# Mutating a minibinder against a Maritalea ArsR-type protein

A lone phenylalanine stood out in the target site, on a helix whose binding face was otherwise rich in small alanines. The target was an HTH arsR-type domain-containing protein from Maritalea, and the binder was a three-helix miniprotein of 64 residues. All structures and binding outcomes here were computed, and none came from an experiment.

Target sequence: MLSREQIEDAASLAHAFSSTTRMQILLELLQGERCVEELSKLTEYNAANCSQHLQLLRRLKIVRAFRRGHSNFYCLEHTEHVRSVLCALSQQSEV

Starting binder: SLSLEEKMRVFKAIYDVLRAAARRSGSREAEEQVLEVVEELFESFRPGVSEEELRRFREFMLRQ

The predicted pose of the binder on its target:
């Protein structure tokens, strides 16, 4: 039987990936820690938009925030499934 | 917003990851449950999905 935690994690991932903007943010975070300003430049979405999506991703426990200097930085939570799903989505299949 | 095709690809990725994790744990019950769990999630994001759409979804999840 899948655990309740596994089911809840799957639901959170489905919610997180329901937005093109959030998928782009998550792909950048796969490459390393980013602040909102960096994500805005890398994704070409404005900082307010990125910040709103990051707040949702924090509530879903997909990313976490930490302070470095005068800026808040974001990184992926330490879950194998988040990275595995992102890697699977980035693959192409010629079928 | 995502197209239906893009949503199905997201769910396929989640399905594949959960199935692989279930296989690593050695739990046949968990492995068999993955499709049902992912299908229920799909239905929760698309109320009123038709039986034919569910059949297509299941077939897509089971592709290698």
């Amino acid at each position: 039987m899948l655990s309740r935690e596994q089911i809840e994690d799957a639901a959170s991932l489905a919610h997180a990936f329901s937005s093109t903007t959030r998928m782009q943010i998550l792909l950048e975070l796969l490459q390393g820690e980013r602040c909102v300003e960096e994500l805005s430049k890398l994704t070409e979405y404005n900082a307010a938009n990125c910040s709103q999506h990051l707040q949702l991703l924090r509530r879903l426990k997909i990313v976490r925030a930490f302070r470095r200097g005068h800026s808040n930085f974001y990184c992926l939570e330490h879950t194998e499934h988040v990275r595995s799903v992102l890697c699977a989505l980035s693959q192409q299949s010629e079928v | 917003s995502l197209s239906l095709e893009e949503k199905m690809r997201v769910f396929k990725a989640i399905y594949d990851v959960l199935r692989a994790a279930a296989r690593r744990s050695g739990s046949r019950e968990a492995e068999e449950q993955v499709l049902e769990v992912v299908e229920e999630l799909f239905e929760s994001f698309r109320p009123g999905v038709s039986e034919e759409e569910l059949r297509r979804f299941r077939e897509f999840m089971l592709r290698q």

In the starting model, the binder's first helix lay against that phenylalanine, target Phe17, along with Leu13, Ala14 and the stretch from His81 to Leu89. Its second helix ran from target Met1 to Ala11. Each mutant was made from, and compared with, the best design so far, called the reference.

## Q33E

Consider Q33E: relative to the starting design, predicted affinity was sharply lowered. Binder Gln33, in the second helix, had rested against target Met1 and Leu2 and hydrogen-bonded to the Leu2 backbone. Glutamate has a similar shape but lacks the amide donor and adds a charge, which may have been costly here. The mutant could not be placed reliably on the target, so that remained an inference.

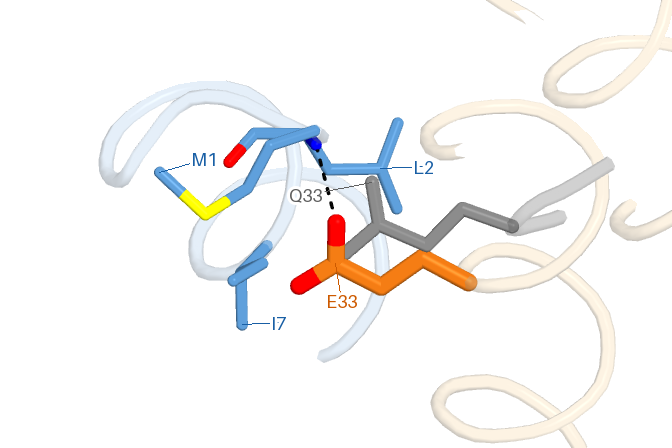
Q33E, with the old side chain in gray, the new one in orange, and target Met1, Leu2 and Ile7 in blue. Dashes in these pictures mark polar contacts in a single prediction; a bond that most other predictions lack is treated as absent in the text.

## A21S/F45E

A21S/F45E probably improved binding, according to the prediction. In the first helix, binder Ala21 had only grazed target His81, whereas serine formed a hydrogen bond to target Gln6. In the loop after the second helix, binder Phe45 had covered target Ala14 and His15, while glutamate just brushed these and Ser18. Polar side chains may have suited both edges of the site, though this mutant did not separate their effects. It became the reference.

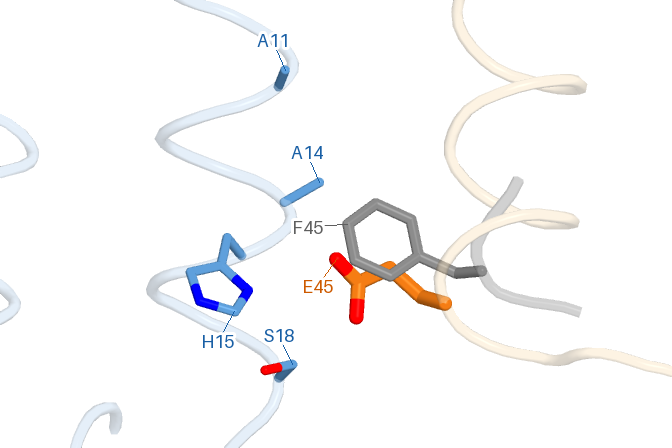
F45E beside target Ala11, Ala14, His15 and Ser18.

## A13L/A30F

The A13L/A30F mutant was expected to bind far less tightly than the reference. Binder Ala13 had sat against target Leu89, and binder Ala30 against target Met1 and Leu2. No credible complex emerged with both enlarged. An alanine already in contact often leaves little spare room, so either larger side chain could have held the surfaces apart.

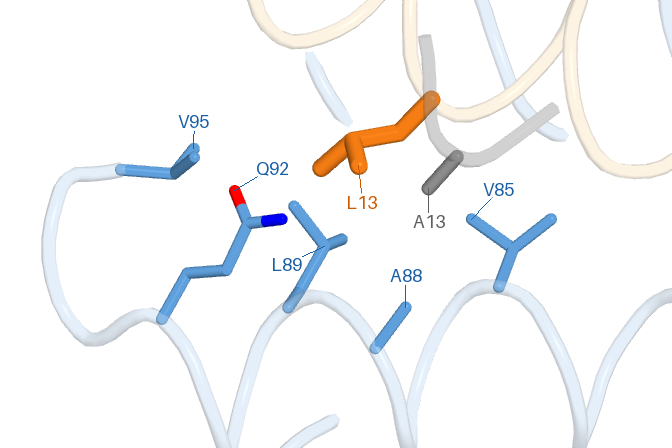
A13L with target Val85, Ala88, Leu89 and Gln92.

## L2F/R9Y/A13S

With L2F/R9Y/A13S, computed affinity fell steeply. Binder Leu2, in the N-terminal loop, had nestled against target Ser18, Thr20 and Met23. In the first helix, Arg9 had skimmed target Leu89 and Gln92, and Ala13 had met Leu89. The mutant's placement was too uncertain to show whether the two new rings or a hydroxyl beside a leucine had done the damage.

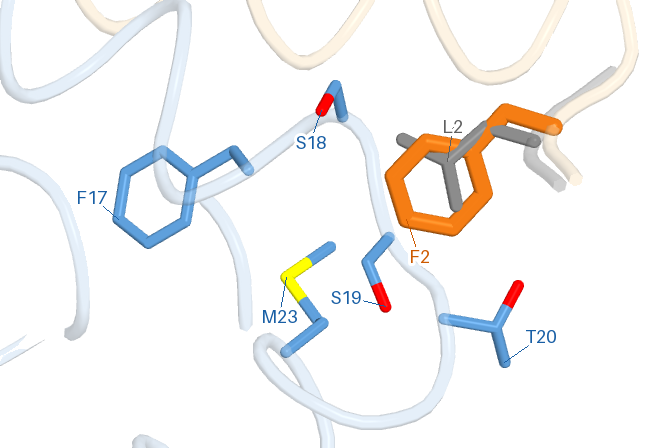
L2F near target Phe17, Ser18, Thr20 and Met23.

## Q33E on the A21S/F45E background

Q33E probably impaired binding on this background too, although the predicted loss was smaller. This time the model was interpretable: binder Glu33 kept the contacts with target Met1 and Leu2, including a backbone hydrogen bond. Elsewhere, binder Leu2 lost target Met23, and binder Ser21 lost its bond to target Gln6. Glutamate could evidently fit, but perhaps only with a less favorable seating of the binder.

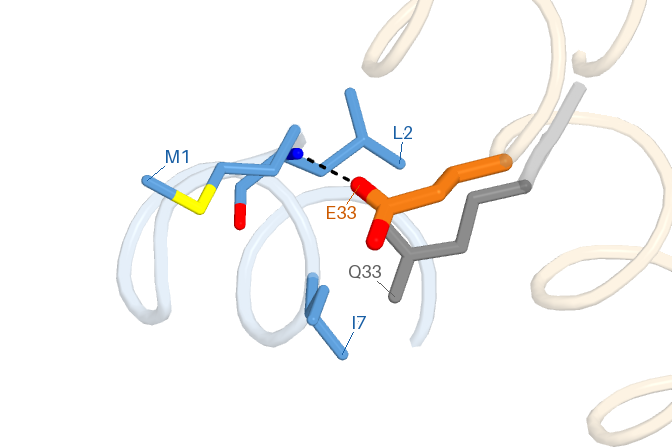
Q33E beside target Met1, Leu2 and Ile7.

## L2I/A13V/S21Q

The L2I/A13V/S21Q mutant was predicted to bind less tightly than the reference. Binder Val13 added target Val85 and Ala88 to its Leu89 contact, and binder Gln21 kept the bond to target Gln6 while leaning on His81. However, binder Ile2 exchanged target Met23 for Ser19, and binder Ile14 lost target Val85. Those hydrophobic losses may have outweighed the gains.

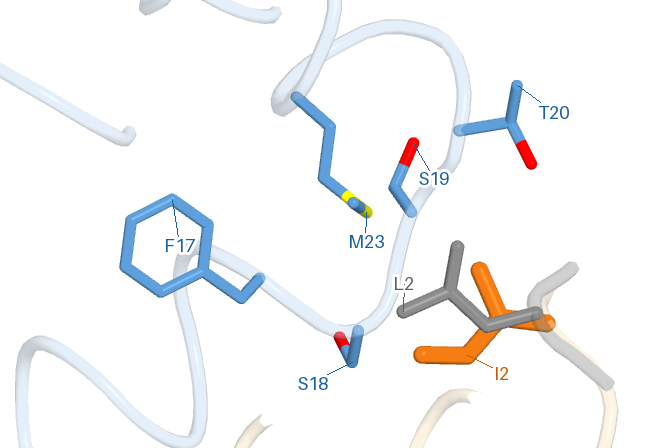
L2I with target Ser18, Ser19, Thr20 and Met23.

## L2F/A13V/E29I

For L2F/A13V/E29I, modelled affinity was greatly lowered. Two mutations enlarged binder residues already in contact, Leu2 by target Met23 and Ala13 by target Leu89. The third removed a charge from the second helix, where Glu29 had scarcely reached target Met1. There was no dependable pose to inspect, but crowding at positions 2 or 13 would have fitted the earlier results.

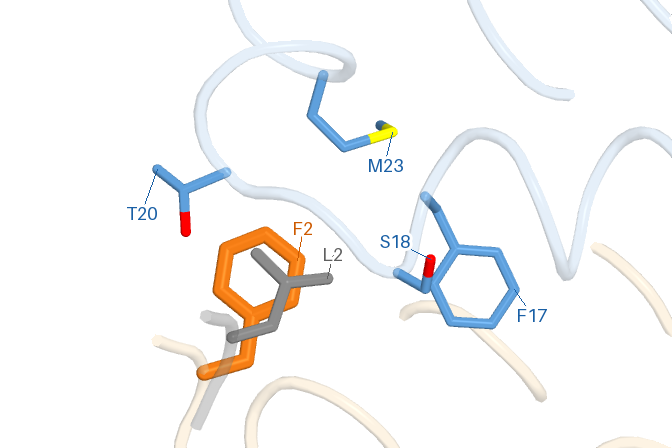
L2F alongside target Phe17, Ser18, Thr20 and Met23.

## E6M/E52A/L62A

E6M/E52A/L62A was predicted to improve binding greatly. Binder Glu6, in the first helix, had made no lasting contact, but methionine reached target Met23. Positions 52 and 62, in the third helix, had no steady contact before or after. Farther off, binder Leu18 and Ser25 engaged target Gln6, and binder Glu45 settled against target His15, although binder Ile14 lost target Val85.

A flexible hydrophobic side chain meeting another methionine was the most direct explanation, but the two alanines could have contributed through the binder's fold. All three mutations passed into the new reference.

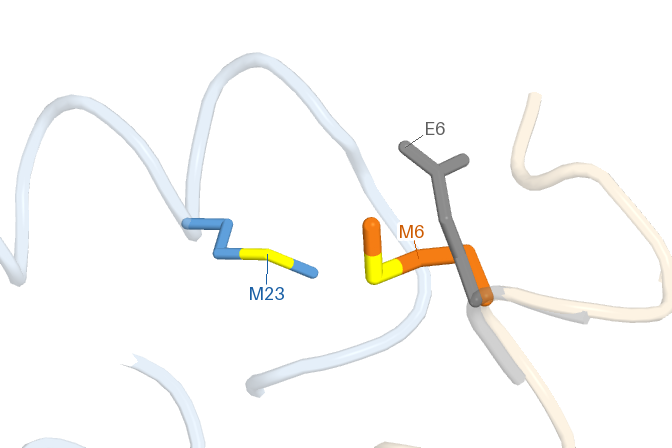
E6M and target Met23.

## L18W/V37I

The L18W/V37I mutant was expected to bind less tightly than this reference. Binder Leu18 had touched target Leu2 and Gln6. Tryptophan spread over target Asp9, Ala10, Leu13 and His81 and hydrogen-bonded to the Gln6 backbone. Yet neither it nor binder Ile37, which retained target Ile7, still met target Leu2, and binder Ser21 lost its bond to Gln6. The broader footprint apparently did not repay a looser hold on the target's N-terminus.

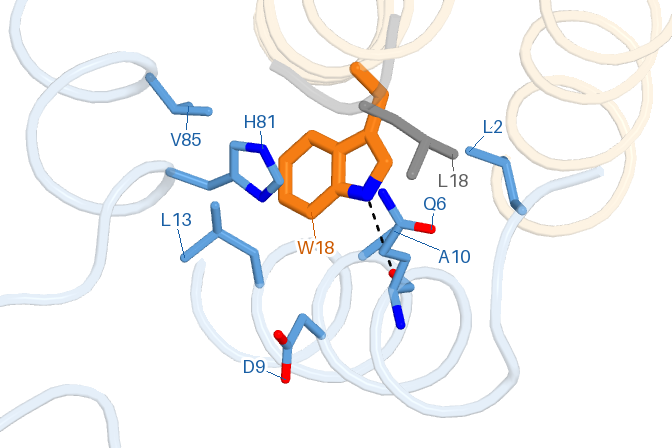
L18W among target Leu2, Gln6, Asp9, Ala10, Leu13 and His81.

## R9K/I14T/Q33E

Consider R9K/I14T/Q33E: predicted affinity dropped far below that of the reference, and no trustworthy pose was found. Binder Arg9 had been peripheral, but Ile14 had lain centrally on target Ala10, Leu13 and Ala14. Threonine would have brought less bulk and a hydroxyl to that nonpolar patch. Since Q33E had already been unfavorable alone, however, the loss could not be assigned to I14T.

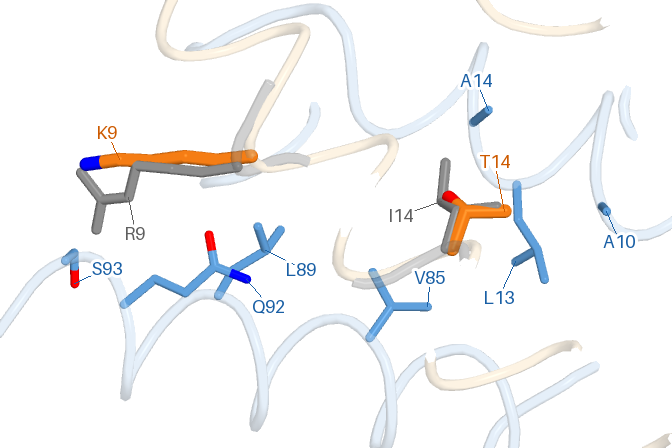
I14T and R9K with target Ala10, Leu13, Ala14, Leu89 and Gln92.

## Q33Y

Q33Y probably impaired binding, and by a large computed margin. Binder Tyr33 still lay against target Met1 and Leu2, but the backbone hydrogen bond was gone. Contacts also shifted along the first helix, where Leu18 let go of target Leu2. Together with the glutamate results, this suggested that the target's exposed backbone was best served by a neutral amide.

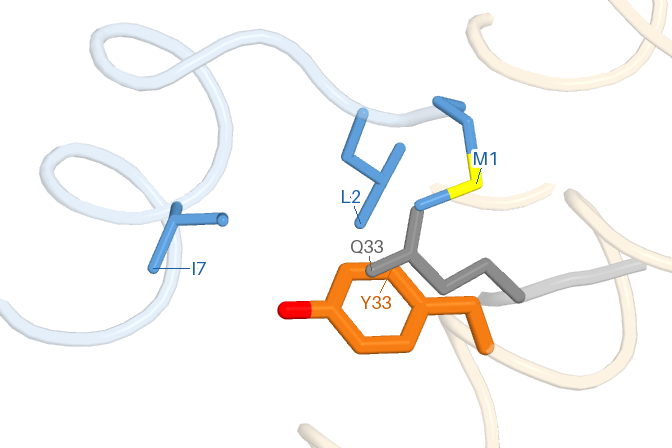
Q33Y next to target Met1, Leu2 and Ile7.

## F11L

The F11L mutant was predicted to bind much less tightly. Binder Phe11, in the first helix, had covered target Ala14, which leucine hardly reached. Despite some new contacts elsewhere, binder Met6, Ala13 and Ile14 lost target Met23, Val85 and Ala10, respectively. Because an alanine projects so little, the binder probably needed a large ring to fill the space above it.

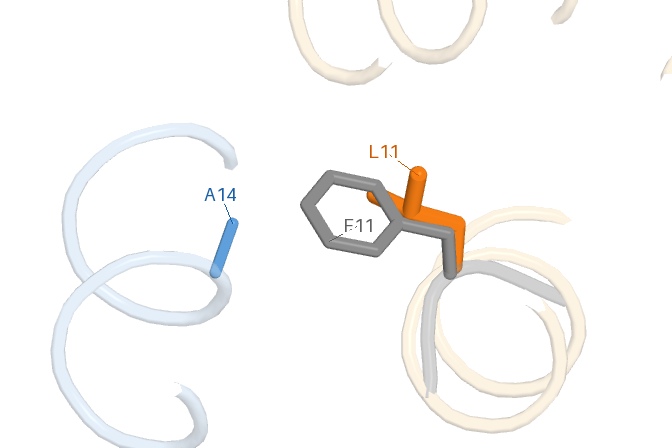
F11L opposite target Ala14.

## V34I/L41A

With V34I/L41A, expected affinity was heavily reduced. Both positions were in the second helix, where Val34 had contacted target Leu2 and Leu41 had covered target Ala10 and Ala11. The mutant gave no reliable complex. Shortening Leu41 plausibly left a cavity over the two alanines, although crowding by Ile34 could not be excluded.

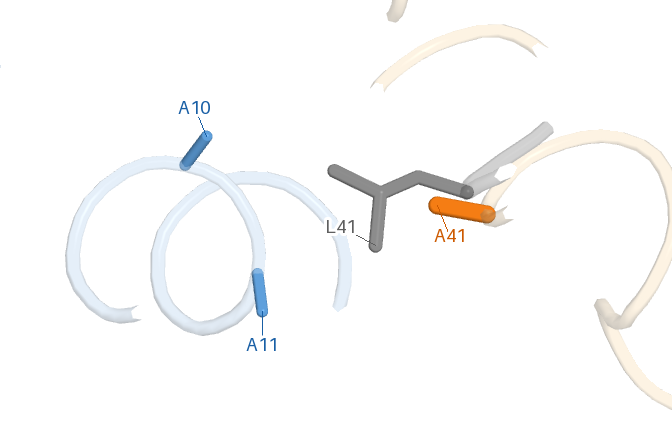
L41A, with the mutant superposed on the reference pose, near target Ala10 and Ala11.

## F11L/S21A/E45M

F11L/S21A/E45M was predicted to impair binding severely. Binder Leu11 again made only glancing contact with target Ala14, and binder Ala21 gave up the hydrogen bond to target Gln6. Binder Met45 merely skimmed target Ala14 and Ser18, without glutamate's bond to His15. F11L alone had caused a large loss, so the cost of the other two mutations remained unknown.

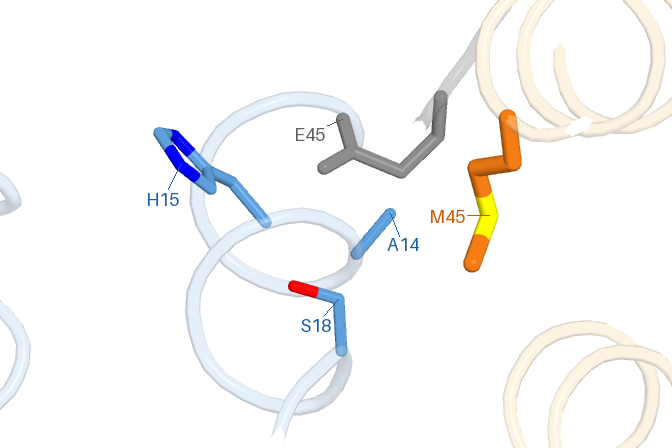
E45M with target Ala14, His15 and Ser18.

## E45F

The E45F mutant, which restored the starting residue, was expected to bind far less tightly. Binder Phe45 kept contact with target Ala14 and Ser18 but lost both the packing and the hydrogen bond to His15. This isolated the value of glutamate on this background, and suggested that the histidine was better matched by a hydrogen-bond acceptor than by a nonpolar ring.

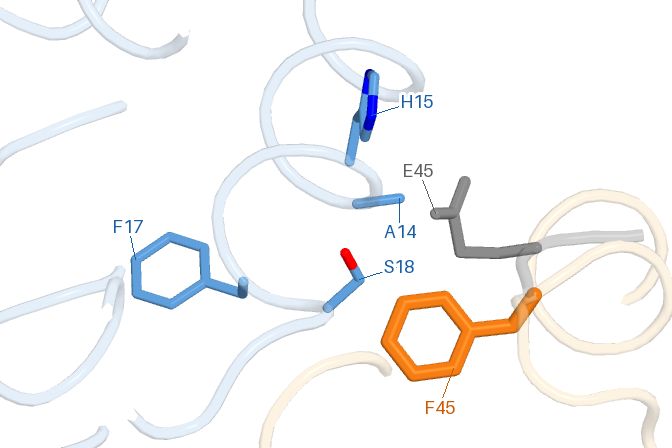
E45F beside target Ala14, His15, Phe17 and Ser18.

## R24K

Consider R24K: predicted affinity was neither appreciably raised nor lowered. Binder Arg24, late in the first helix, had formed a salt bridge with target Glu80 in the starting design, but by now only grazed Glu80 and His81. Lysine made no persistent contact, so there had apparently been little to lose. The reference kept its arginine.

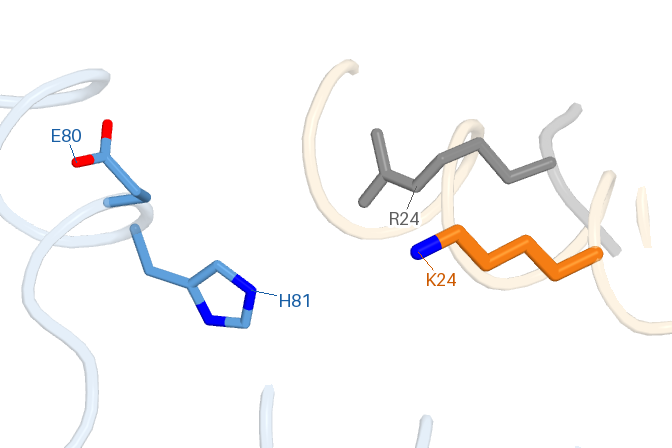
R24K near target Glu80 and His81.

## V17I

V17I probably improved binding, by the computed comparison. Binder Val17 had contacted target His81, and isoleucine kept that contact while also reaching target Leu13. Nearby, binder Val10 gained target Val85. One extra carbon seemed to fill a small gap between two target helices without changing the side chain's branched, nonpolar character. This mutant became the reference.

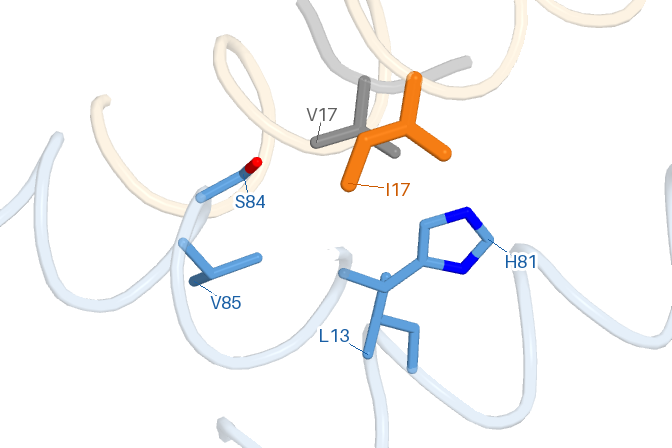
V17I with target Leu13, His81, Ser84 and Val85.

## S1E/L18E

The S1E/L18E mutant was predicted to bind less tightly than the reference. Binder Glu1 gained a hydrogen bond to target Thr20, which serine had only brushed. Binder Glu18 kept target Ala10 but lost Leu2 and Gln6. Binder Ser21 also lost its bond to Gln6, and binder Ser27 and Ala30 released target Met1. A charge in place of Leu18 may have unsettled this whole end of the interface.

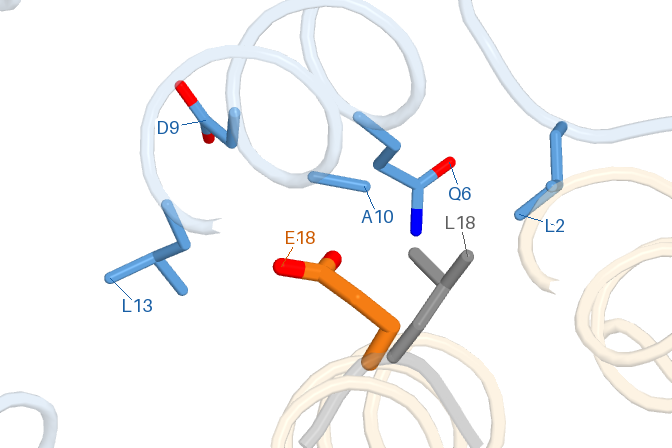
L18E among target Leu2, Gln6, Asp9, Ala10 and Leu13.

## The final design: E6M/V17I/A21S/F45E/E52A/L62A

The best design was the V17I mutant, which also carried A21S/F45E and E6M/E52A/L62A. It was predicted to bind far better than the starting binder, with a confidently modelled interface.

Final binder: SLSLEMKMRVFKAIYDILRASARRSGSREAEEQVLEVVEELFESERPGVSEAELRRFREFMARQ

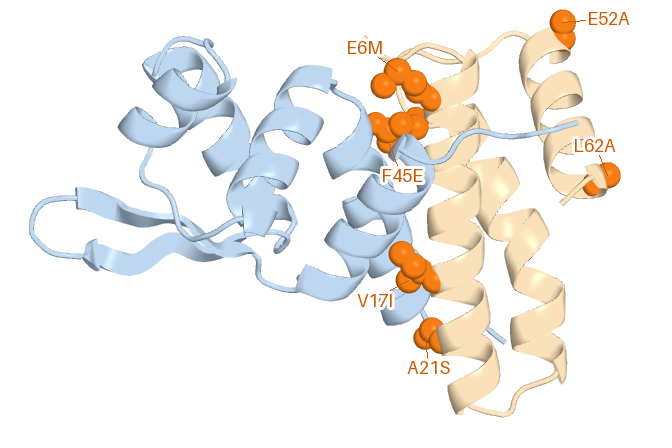
The final complex, with the target in pale blue, the binder in pale orange and the mutated side chains as orange spheres.

## What the predictions favored

At the center, the predictions favored substantial hydrophobic side chains over the target's alanines: binder Phe11 on Ala14, binder Ile14 on Ala10, Leu13 and Ala14, and binder Leu41 on Ala10 and Ala11. Alongside them, binder Val10 met target Phe17, Val85 and Leu89, binder Ile17 bridged target Leu13 and His81, and binder Leu2 and Met6 shared target Met23. Binder Leu18, Ala30, Val34 and Val37 surrounded target Leu2. Of these, only Phe11 and Ile17 were supported by single mutations.

At the edges, the models preferred hydrogen-bonding partners: a neutral glutamine at binder position 33 for the target Leu2 backbone, and a glutamate at 45 for target His15 and Ser18. Binder Ser21 and Ser27 bonded to target Gln6 and the Met1 backbone, respectively, though their individual worth was untested.

The clearest things to avoid were leucine at binder position 11, glutamate or tyrosine at 33, and phenylalanine at 45. With less certainty, the combined mutants argued against enlarging binder Ala13 or Ala30, shrinking Ile14 or Leu41, and replacing Leu2 or Leu18. Overall, the predictions favored modest extensions into nearby space that left the contacts at both ends of the site intact.